# Shaping a minibinder against peptide deformylase

The target is peptide deformylase from Shewanella.

Target sequence: MTQVQVAAIVTTGAEVLYRQALPVTEFNAALGELARTLMLTMEQASGVGIAAPQIGVSQRLFIVASRPNERYPDAPEMAPLLMVNPELLGHSEETEDGEEGCLSVPGTRLSIARYRWVDARWQDAQGKHHQQRLDGFIARIFQHELDHLDGITLLERIQLQERSPA

Starting minibinder: QHHHLSAEELRRLQRPLIRIYLEIFRILRALREQTEDEEVKAILRRMERILTEILNAMMRAVNRALERRGQYKHAANF

Predicted structure:
């Protein structure tokens, strides 16, 4: 009898954080176990999201789990939502700055610009497709976790946003 | 005593420190990938680890300074 356990969170420097994560092609029991591992790991760490690369798994899935918190007291509360093979289909013209921390970049708090809303598409644990416009804090989480699937941590993101030539 | 950096000064240092960290880390990783000497690879991995520990310590120092001033809010962990 196997129990799903909290996984170790990999941190800055770990190779998996800088890879393009691979699409999920099989929607099976192993995917369910991975999703539960992500959930438990996020909950123990008091996160509002977590991506599979953060536990050493280079696959395209993450959890979005907005809730009110000290930095964002007006953040909406939601049941944790698994997103498999997520895609950003469109976005607002405007961005909004907001403070972000990351489980994989300990001790870091950075002001990051994110789109105010995104049109997102994803699959659930059974492979069914969903599409929805996300806004505000939920959109911010989505974009942060999507960066992890593309090998971008907060450190890379802030540099990309500052790379304007003189 | 007399030479404490303010929380604002520490926050201003974050950006250039991150930039320097990322550039050095990229160089170390590229060198590690170019060599086949396992002893050199081990040295380069150790350097990568030490560099990362320095960045993390500096980020913690900013957080502790903010806590002492009652200005720290925990960032949401994404």
């Amino acid at each position: 009898m196997t129990q799903v356990q909290v996984a170790a969170i990999v941190t800055t420097g770990a190779e998996v954080l800088y890879r393009q994560a691979l699409p999920v092609t099989e929607f099976n029991a192993a995917l369910g176990e991975l999703a539960r591992t992500l959930m438990l790991t996020m909950e123990q760490a008091s996160g509002v999201g977590i991506a599979a690369p953060q536990i050493g798994v280079s696959q395209r899935l993450f959890i979005v789990a907005s809730r009110p918190n000290e930095r964002y007291p007006d953040a909406p509360e939601m049941a944790p939502l698994l997103m498999v093979n997520p895609e950003l289909l469109g976005h607002s013209e405007e961005t909004e700055d907001g403070e972000e921390g990351c489980l994989s970049v300990p001790g870091t708090r950075l002001s990051i610009a994110r789109y105010r809303w995104v049109d997102a598409r994803w699959q659930d644990a059974q492979g069914k497709h969903h599409q929805q416009r996300l806004d505000g804090f939920i959109a911010r989480i989505f974009q942060h976790e999507l960066d992890h699937l593309d090998g971008i941590t907060l450190l890379e993101r802030i540099q990309l946003q500052e790379r304007s030539p003189a | 005593q007399h030479h404490h950096l303010s929380a604002e000064e520490l926050r201003r240092l974050q950006r250039p420190l991150i930039r320097i960290y990322l550039e050095i880390f990229r160089i170390l990783r590229a060198l590690r990938e170019q060599t086949e000497d396992e002893e050199v690879k081990a040295i380069l991995r150790r350097m990568e680890r030490i560099l990362t520990e320095i960045l993390n310590a500096m980020m913690r120092a900013v957080n502790r300074a903010l806590e002492r001033r009652g200005q720290y809010k925990h960032a949401a962990n994404f």

All structures and changes in binding described here come from a computational prediction of each variant's interface, not from measurement.

## The binder's tail and the target pocket

The first candidate is Q14Y/L66A/N77Q, and computed binding goes down sharply. In the starting binder, Gln14 (helix 1) and Leu66 (helix 2) only graze target Arg109, while Asn77, in the C-terminal tail, forms a backbone hydrogen bond with target Val48 and rests against Leu103. The variant cannot be placed reliably, so the more engaged position 77 is only a suspect. The starting design remains the baseline.

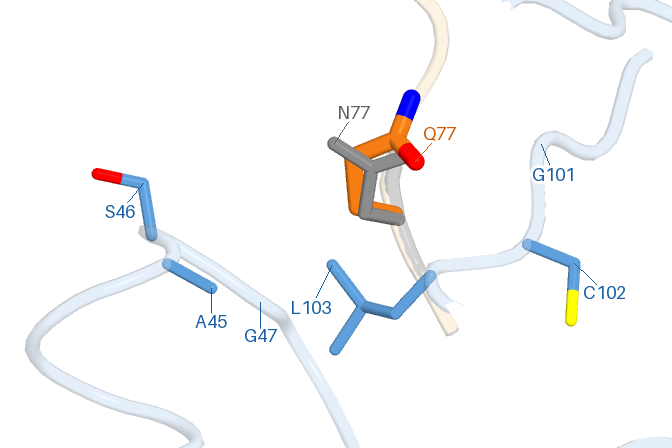
N77Q, with the old side chain in gray, the new in orange, and target residues including Gly101, Cys102 and Leu103 in blue. These views use one predicted model apiece and draw its polar contacts as dashes; only those that persist from model to model count as bonds in the text.

With F25M/F78M, computed binding goes up. Binder position 25, in helix 1, gives up its contact with target Gly13. At the tail's tip, Met78 loses target Val48 but stays in the pocket formed by Glu100, Phe137, Arg140, Ile141 and His144. Its backbone keeps a hydrogen bond to target Gly101 and adds others to Leu103 and His144. Flexible methionine may let the backbone settle better than a rigid ring does, though neither edit is tested alone. Both join the baseline.

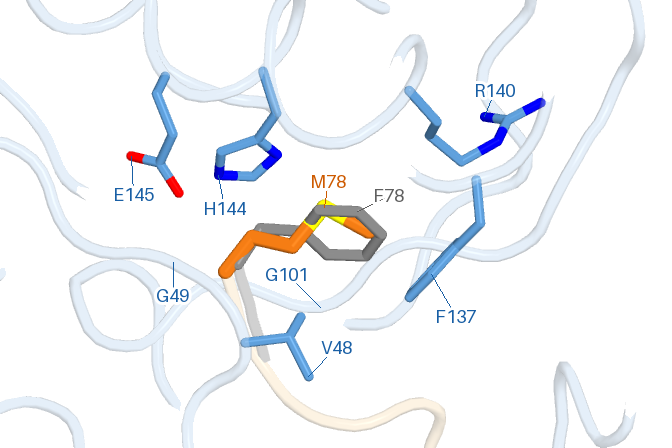
F78M among target residues including Gly101, Phe137, Arg140 and His144.

Q14D/Y72Q/N77Q sends computed binding down and is dropped. Binder Asp14 still meets target Leu110, but Gln72 nearly loses touch with target Arg109. Binder Gln77 keeps the backbone bond to target Val48 while losing the hydrogen bonds that Asn77 makes to Arg109 and the Cys102 backbone. Glutamine's extra carbon plausibly puts the amide out of position, which would also fit the first candidate.

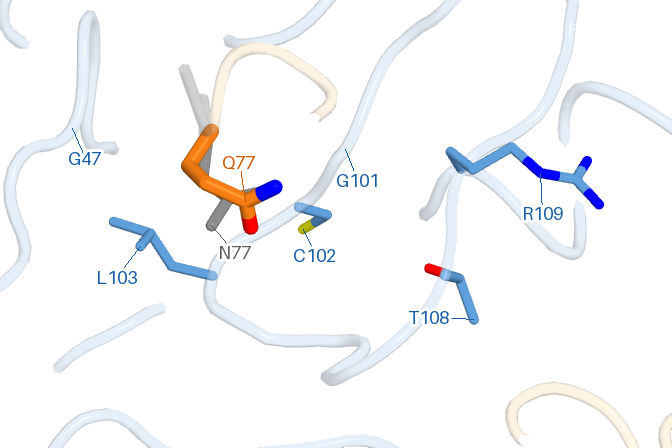
N77Q beside target Gly101, Cys102, Leu103 and Arg109.

For R11M/L55V/M78L, computed binding goes down, so the baseline stands. Binder Met11 cannot keep arginine's salt bridge to target Glu99, and the shorter Val55 no longer reaches target Leu155. In the pocket, binder Leu78 loses target Ile141 and the backbone bonds to Leu103 and His144. Every edit removes something, so the cost cannot be assigned to one.

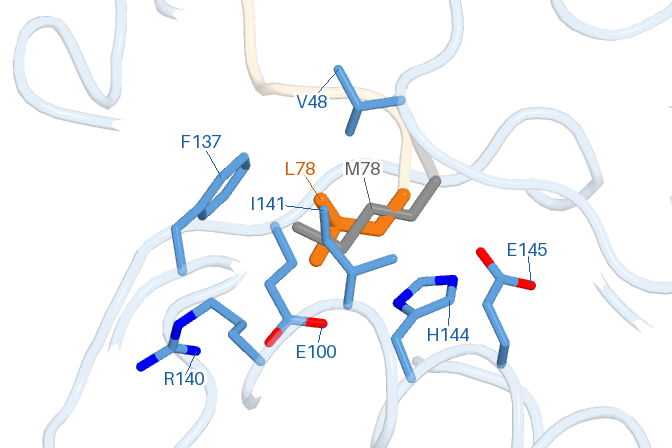
M78L with target Phe137, Arg140, Ile141 and His144.

## The helical face and the start of the tail

Next comes I18R/R19K, and computed binding goes far down. In the baseline, binder Ile18 nestles among target Leu110, Leu155, Ile158 and Gln159, whereas Arg19 only skims the target. The variant has no dependable placement, but forcing a charge into that largely hydrophobic patch is a likely problem. Neither edit is kept.

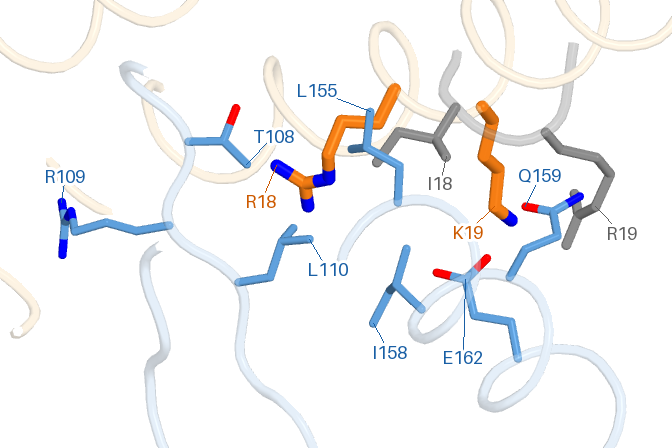
I18R/R19K near target Leu110, Leu155, Ile158, Gln159 and Glu162.

Y21S/M59S takes computed binding steeply down and is set aside. Before the edits, binder Tyr21 lies against target Thr12 and Leu155, and binder Met59 against target Thr108. Small, polar serines probably strip packing surface from both helices, although the resulting complex is too uncertain to confirm this.

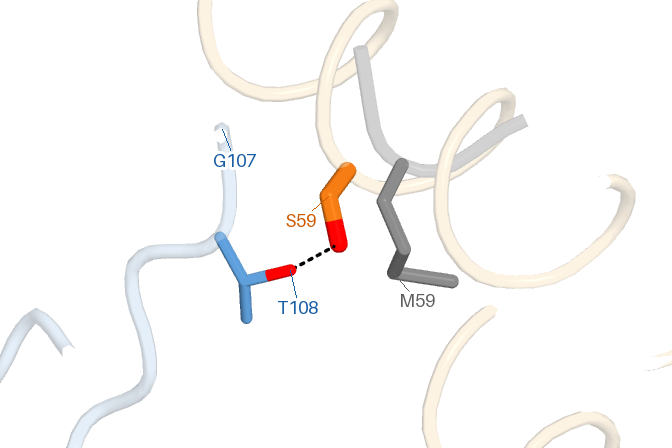
M59S beside target Gly107 and Thr108.

Under R45E/N63T/Y72G, computed binding goes up, making this the new baseline. Binder position 45 has no lasting contact either way, and Thr63 preserves asparagine's hydrogen bond to the target's Gly107 backbone. Binder Gly72 loses tyrosine's contact with target Arg109. The contacts do not explain the gain.

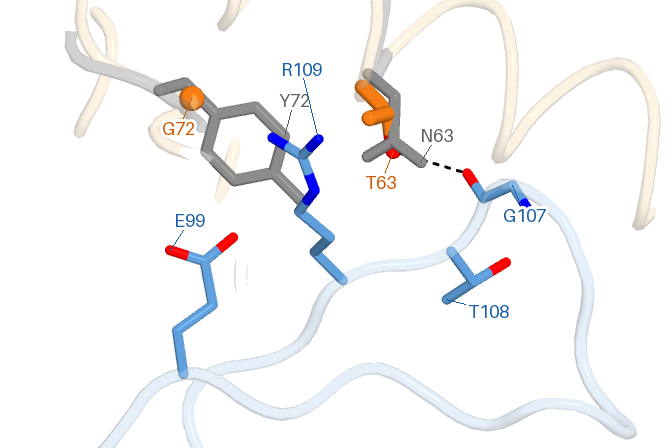
N63T/Y72G with target Glu99, Gly107, Thr108 and Arg109.

The candidate L22D/H74Y brings computed binding down by a wide margin and is discarded. In the baseline, binder Leu22 sits against target Leu155 and Glu156, while binder His74 hydrogen-bonds with target Glu70, Arg71 and Arg109. No trustworthy arrangement emerges for the variant. Aspartate would put a negative charge beside a leucine and a glutamate, and tyrosine may not reproduce histidine's bond to Arg109, so either edit could be responsible.

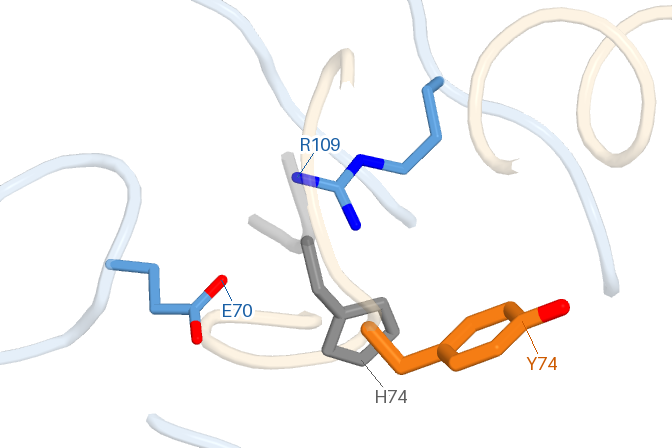
H74Y beside target Glu70 and Arg109.

## Packing along the tail and helices

With N56L/A76L, computed binding goes up. In binder helix 2, Asn56 hardly reaches target Thr12, whereas Leu56 fits against Thr12, Val105 and Pro106. In the tail, Leu76 keeps alanine's packing with target Val48 and Asn69 and extends to Arg67. The added nonpolar surface seems to outweigh some lost backbone hydrogen bonds, including those from binder Met78 to target Leu103 and His144. The pair enters the baseline together.

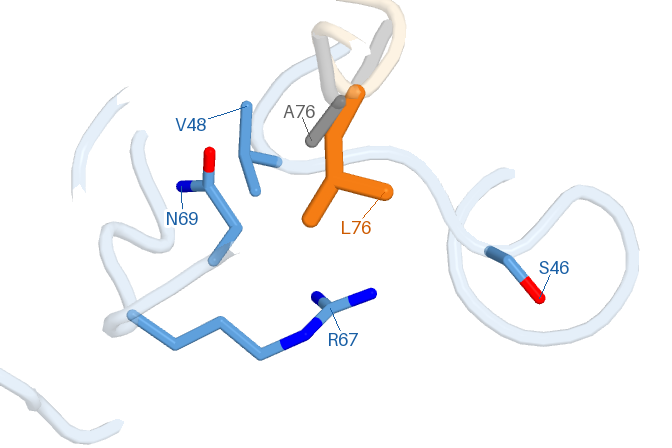
A76L among target Ser46, Val48, Arg67 and Asn69.

I18V/D37S/A75V leaves computed binding about level. The smaller binder Val18 loses target Leu110, while Val75 adds packing with target Glu100 and Arg109 but lacks alanine's backbone bond to the latter. Binder position 37, in a loop, stays clear of the target. Gains and losses may cancel, and the baseline is retained.

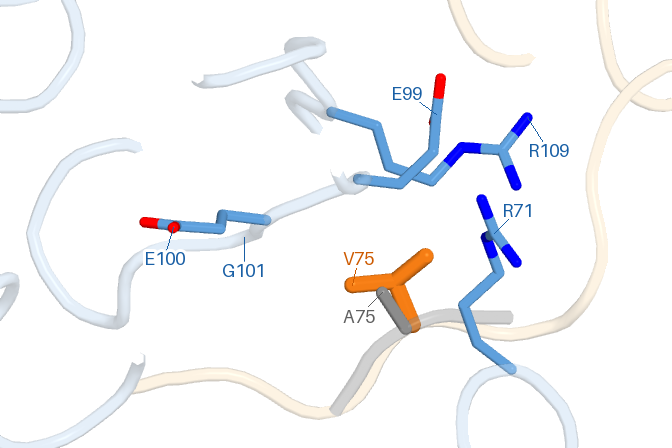
A75V near target Arg71, Glu99, Glu100 and Arg109.

When I18V/A75V is tried without the loop edit, computed binding is essentially unchanged. Binder Val18 again lets go of target Leu110, and Val75 makes the same broader contact. The matching outcomes suggest that D37S matters little. Neither valine is carried forward.

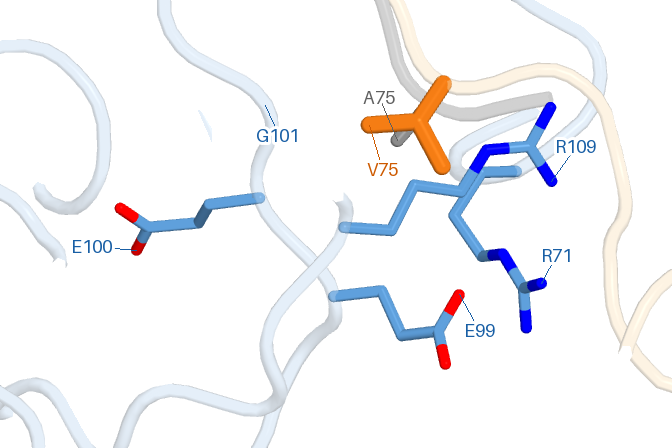
A75V with target Arg71, Glu99, Glu100, Gly101 and Arg109.

For I18F/L22M, computed binding goes down heavily, and the baseline stays. Binder Met22 keeps leucine's target partners, Leu155 and Glu156, and Phe18 keeps all of isoleucine's except Gln159. Elsewhere, binder Gln14 loses target Arg109 and Leu110, and binder Leu55 loses target Leu155. The bulkier pair may wedge the helices away from the target: an edited residue can hold its own contacts while disturbing those of its neighbors.

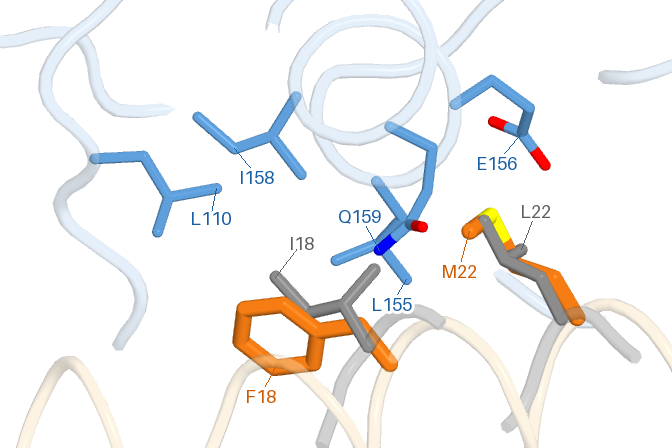
I18F/L22M against target Leu110, Leu155, Glu156, Ile158 and Gln159.

E48V/L76P makes little difference to computed binding and is not adopted. Binder position 48 goes from no stable contact to a faint one with target Gly13. Binder Pro76 holds target Val48 and Asn69 and trades Arg67 for Phe137, suggesting that this site accepts more than one nonpolar shape.

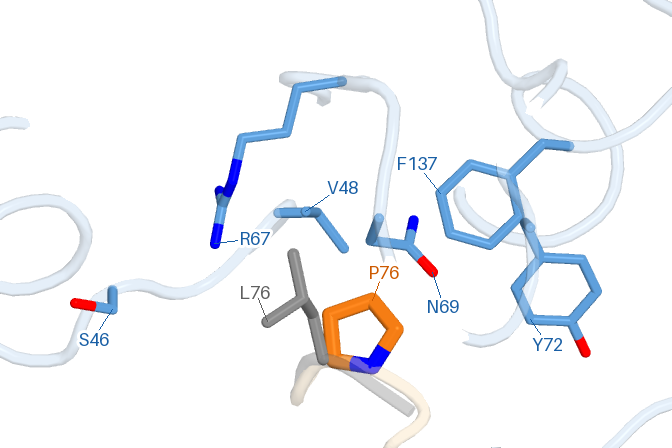
L76P among target Val48, Arg67, Asn69 and Phe137.

With A75L/M78L, computed binding holds roughly steady, so the baseline is kept. Binder Leu75 spreads beyond target Arg71 and Glu99 onto Glu100, Gly101 and Arg109, although hydrogen bonds to Arg109 are lost from binder positions 63, 75 and 77. Binder Leu78 retains methionine's pocket contacts and adds target Val48. Leucine can apparently fit here, so the decline with R11M/L55V/M78L may reflect its companion edits or the earlier baseline.

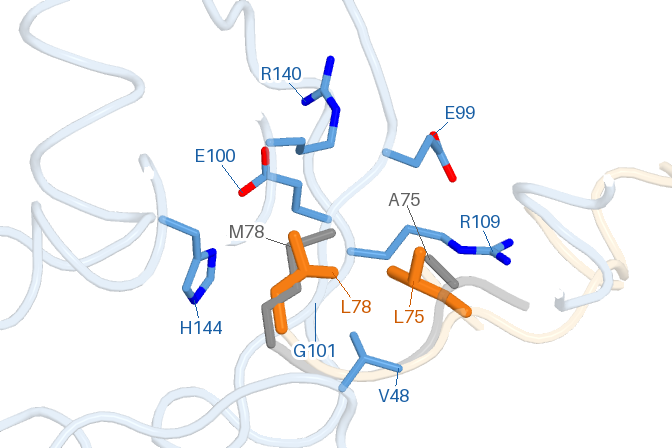
A75L/M78L near target Val48, Glu100, Arg109, Arg140 and His144.

## The target loops around the binder

L56Y/L76M moves computed binding down and is rejected. Both binder residues keep their partners, with Tyr56 adding hydrogen bonds to target Thr12 and Met76 reaching target Ser46. However, binder Ile18, Arg29 and Arg32 lose target Gln159, Tyr18 and Glu15, respectively. The richer local contacts may come at the price of shifting helix 1.

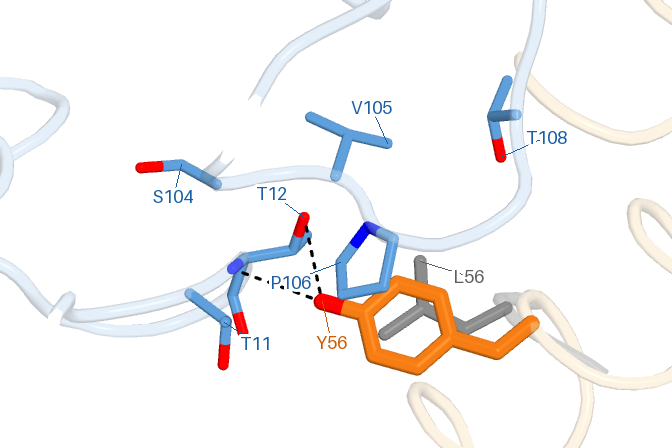
L56Y beside target Thr12, Val105 and Pro106.

After E33M/K73R, computed binding stays about the same. Binder Met33 removes a negative charge near target Glu15, and Arg73 leans on target Glu70 and Arg71 just as lysine does. Any relief from repulsion may be offset by the loss of binder Arg32's salt bridge to Glu15. The baseline does not change.

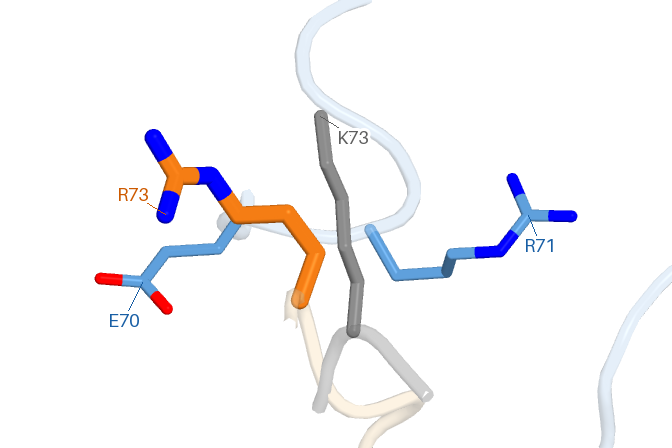
K73R next to target Glu70 and Arg71.

For R29Y/M59A/A75S, computed binding goes down, and the edits are left behind. Binder Tyr29 loses arginine's contact with target Tyr18, while Ala59 still meets target Thr108. Binder Ser75 keeps target Arg71 but gives up Glu99 and the backbone bond to Arg109. Binder Gln14 and Thr63 also lose their hydrogen bonds to that arginine's backbone, so a loosening around it may contribute, though no single edit can be blamed.

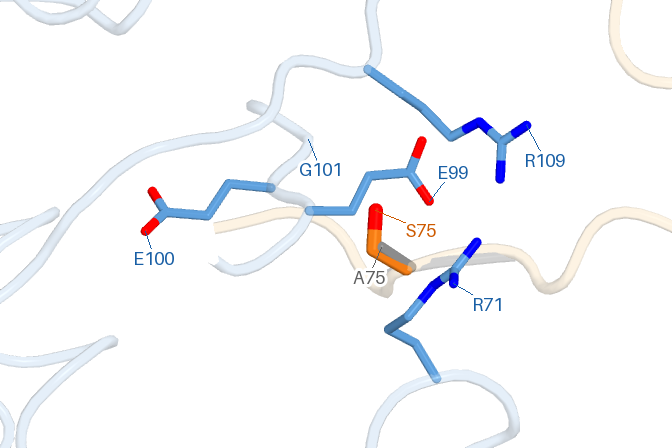
A75S near target Arg71, Glu99 and Arg109.

## The whole interface

The best design carries F25M/R45E/N56L/N63T/Y72G/A76L/F78M. Its computed binding is far above that of the start, and its interface is predicted with confidence.

Final sequence: QHHHLSAEELRRLQRPLIRIYLEIMRILRALREQTEDEEVKAILERMERILTEILLAMMRAVTRALERRGQGKHALNM

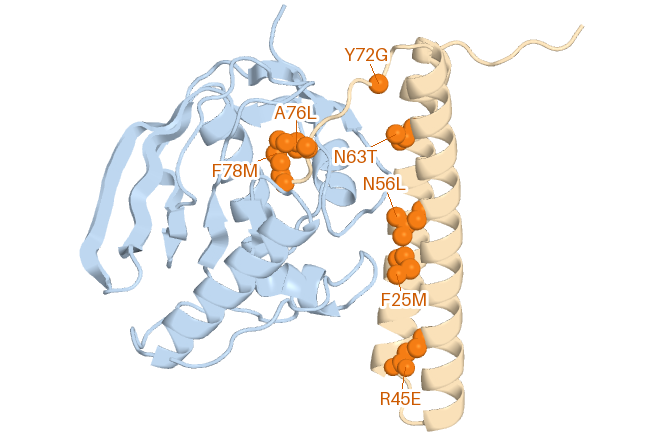
The whole final complex, with the target in pale blue, the binder in pale orange, and side chains that differ from the start as orange spheres.

The predictions favor a tail held by backbone hydrogen bonds to target Val48 and Gly101. It ends in a flexible hydrophobic residue at binder position 78, methionine or in some settings leucine, seated by target Phe137, Ile141 and His144. Asparagine appears to suit binder position 77, with leucine or proline at 76 and alanine, valine or leucine at 75.

On the helices, they favor moderately sized nonpolar side chains: binder Ile18, Leu22 and Leu55 join Tyr21 around target Leu155, and binder Leu56 covers target Thr12, Val105 and Pro106. Polar Gln14 and Thr63 on the binder supply hydrogen bonds to the target backbone around Arg109. The salt bridge to target Glu15 seems less important, since it often disappears with little change in computed binding.

Because the edits come in groups, the cautions for individual binder positions are inferences. The predictions argue against charge or extra bulk at 18 and 22, serine or alanine in place of Met59, serine at 21 or 75, glutamine at 77, and tyrosine at 56 paired with methionine at 76. They favor added packing where it leaves the rest of the helical face and the tail seated.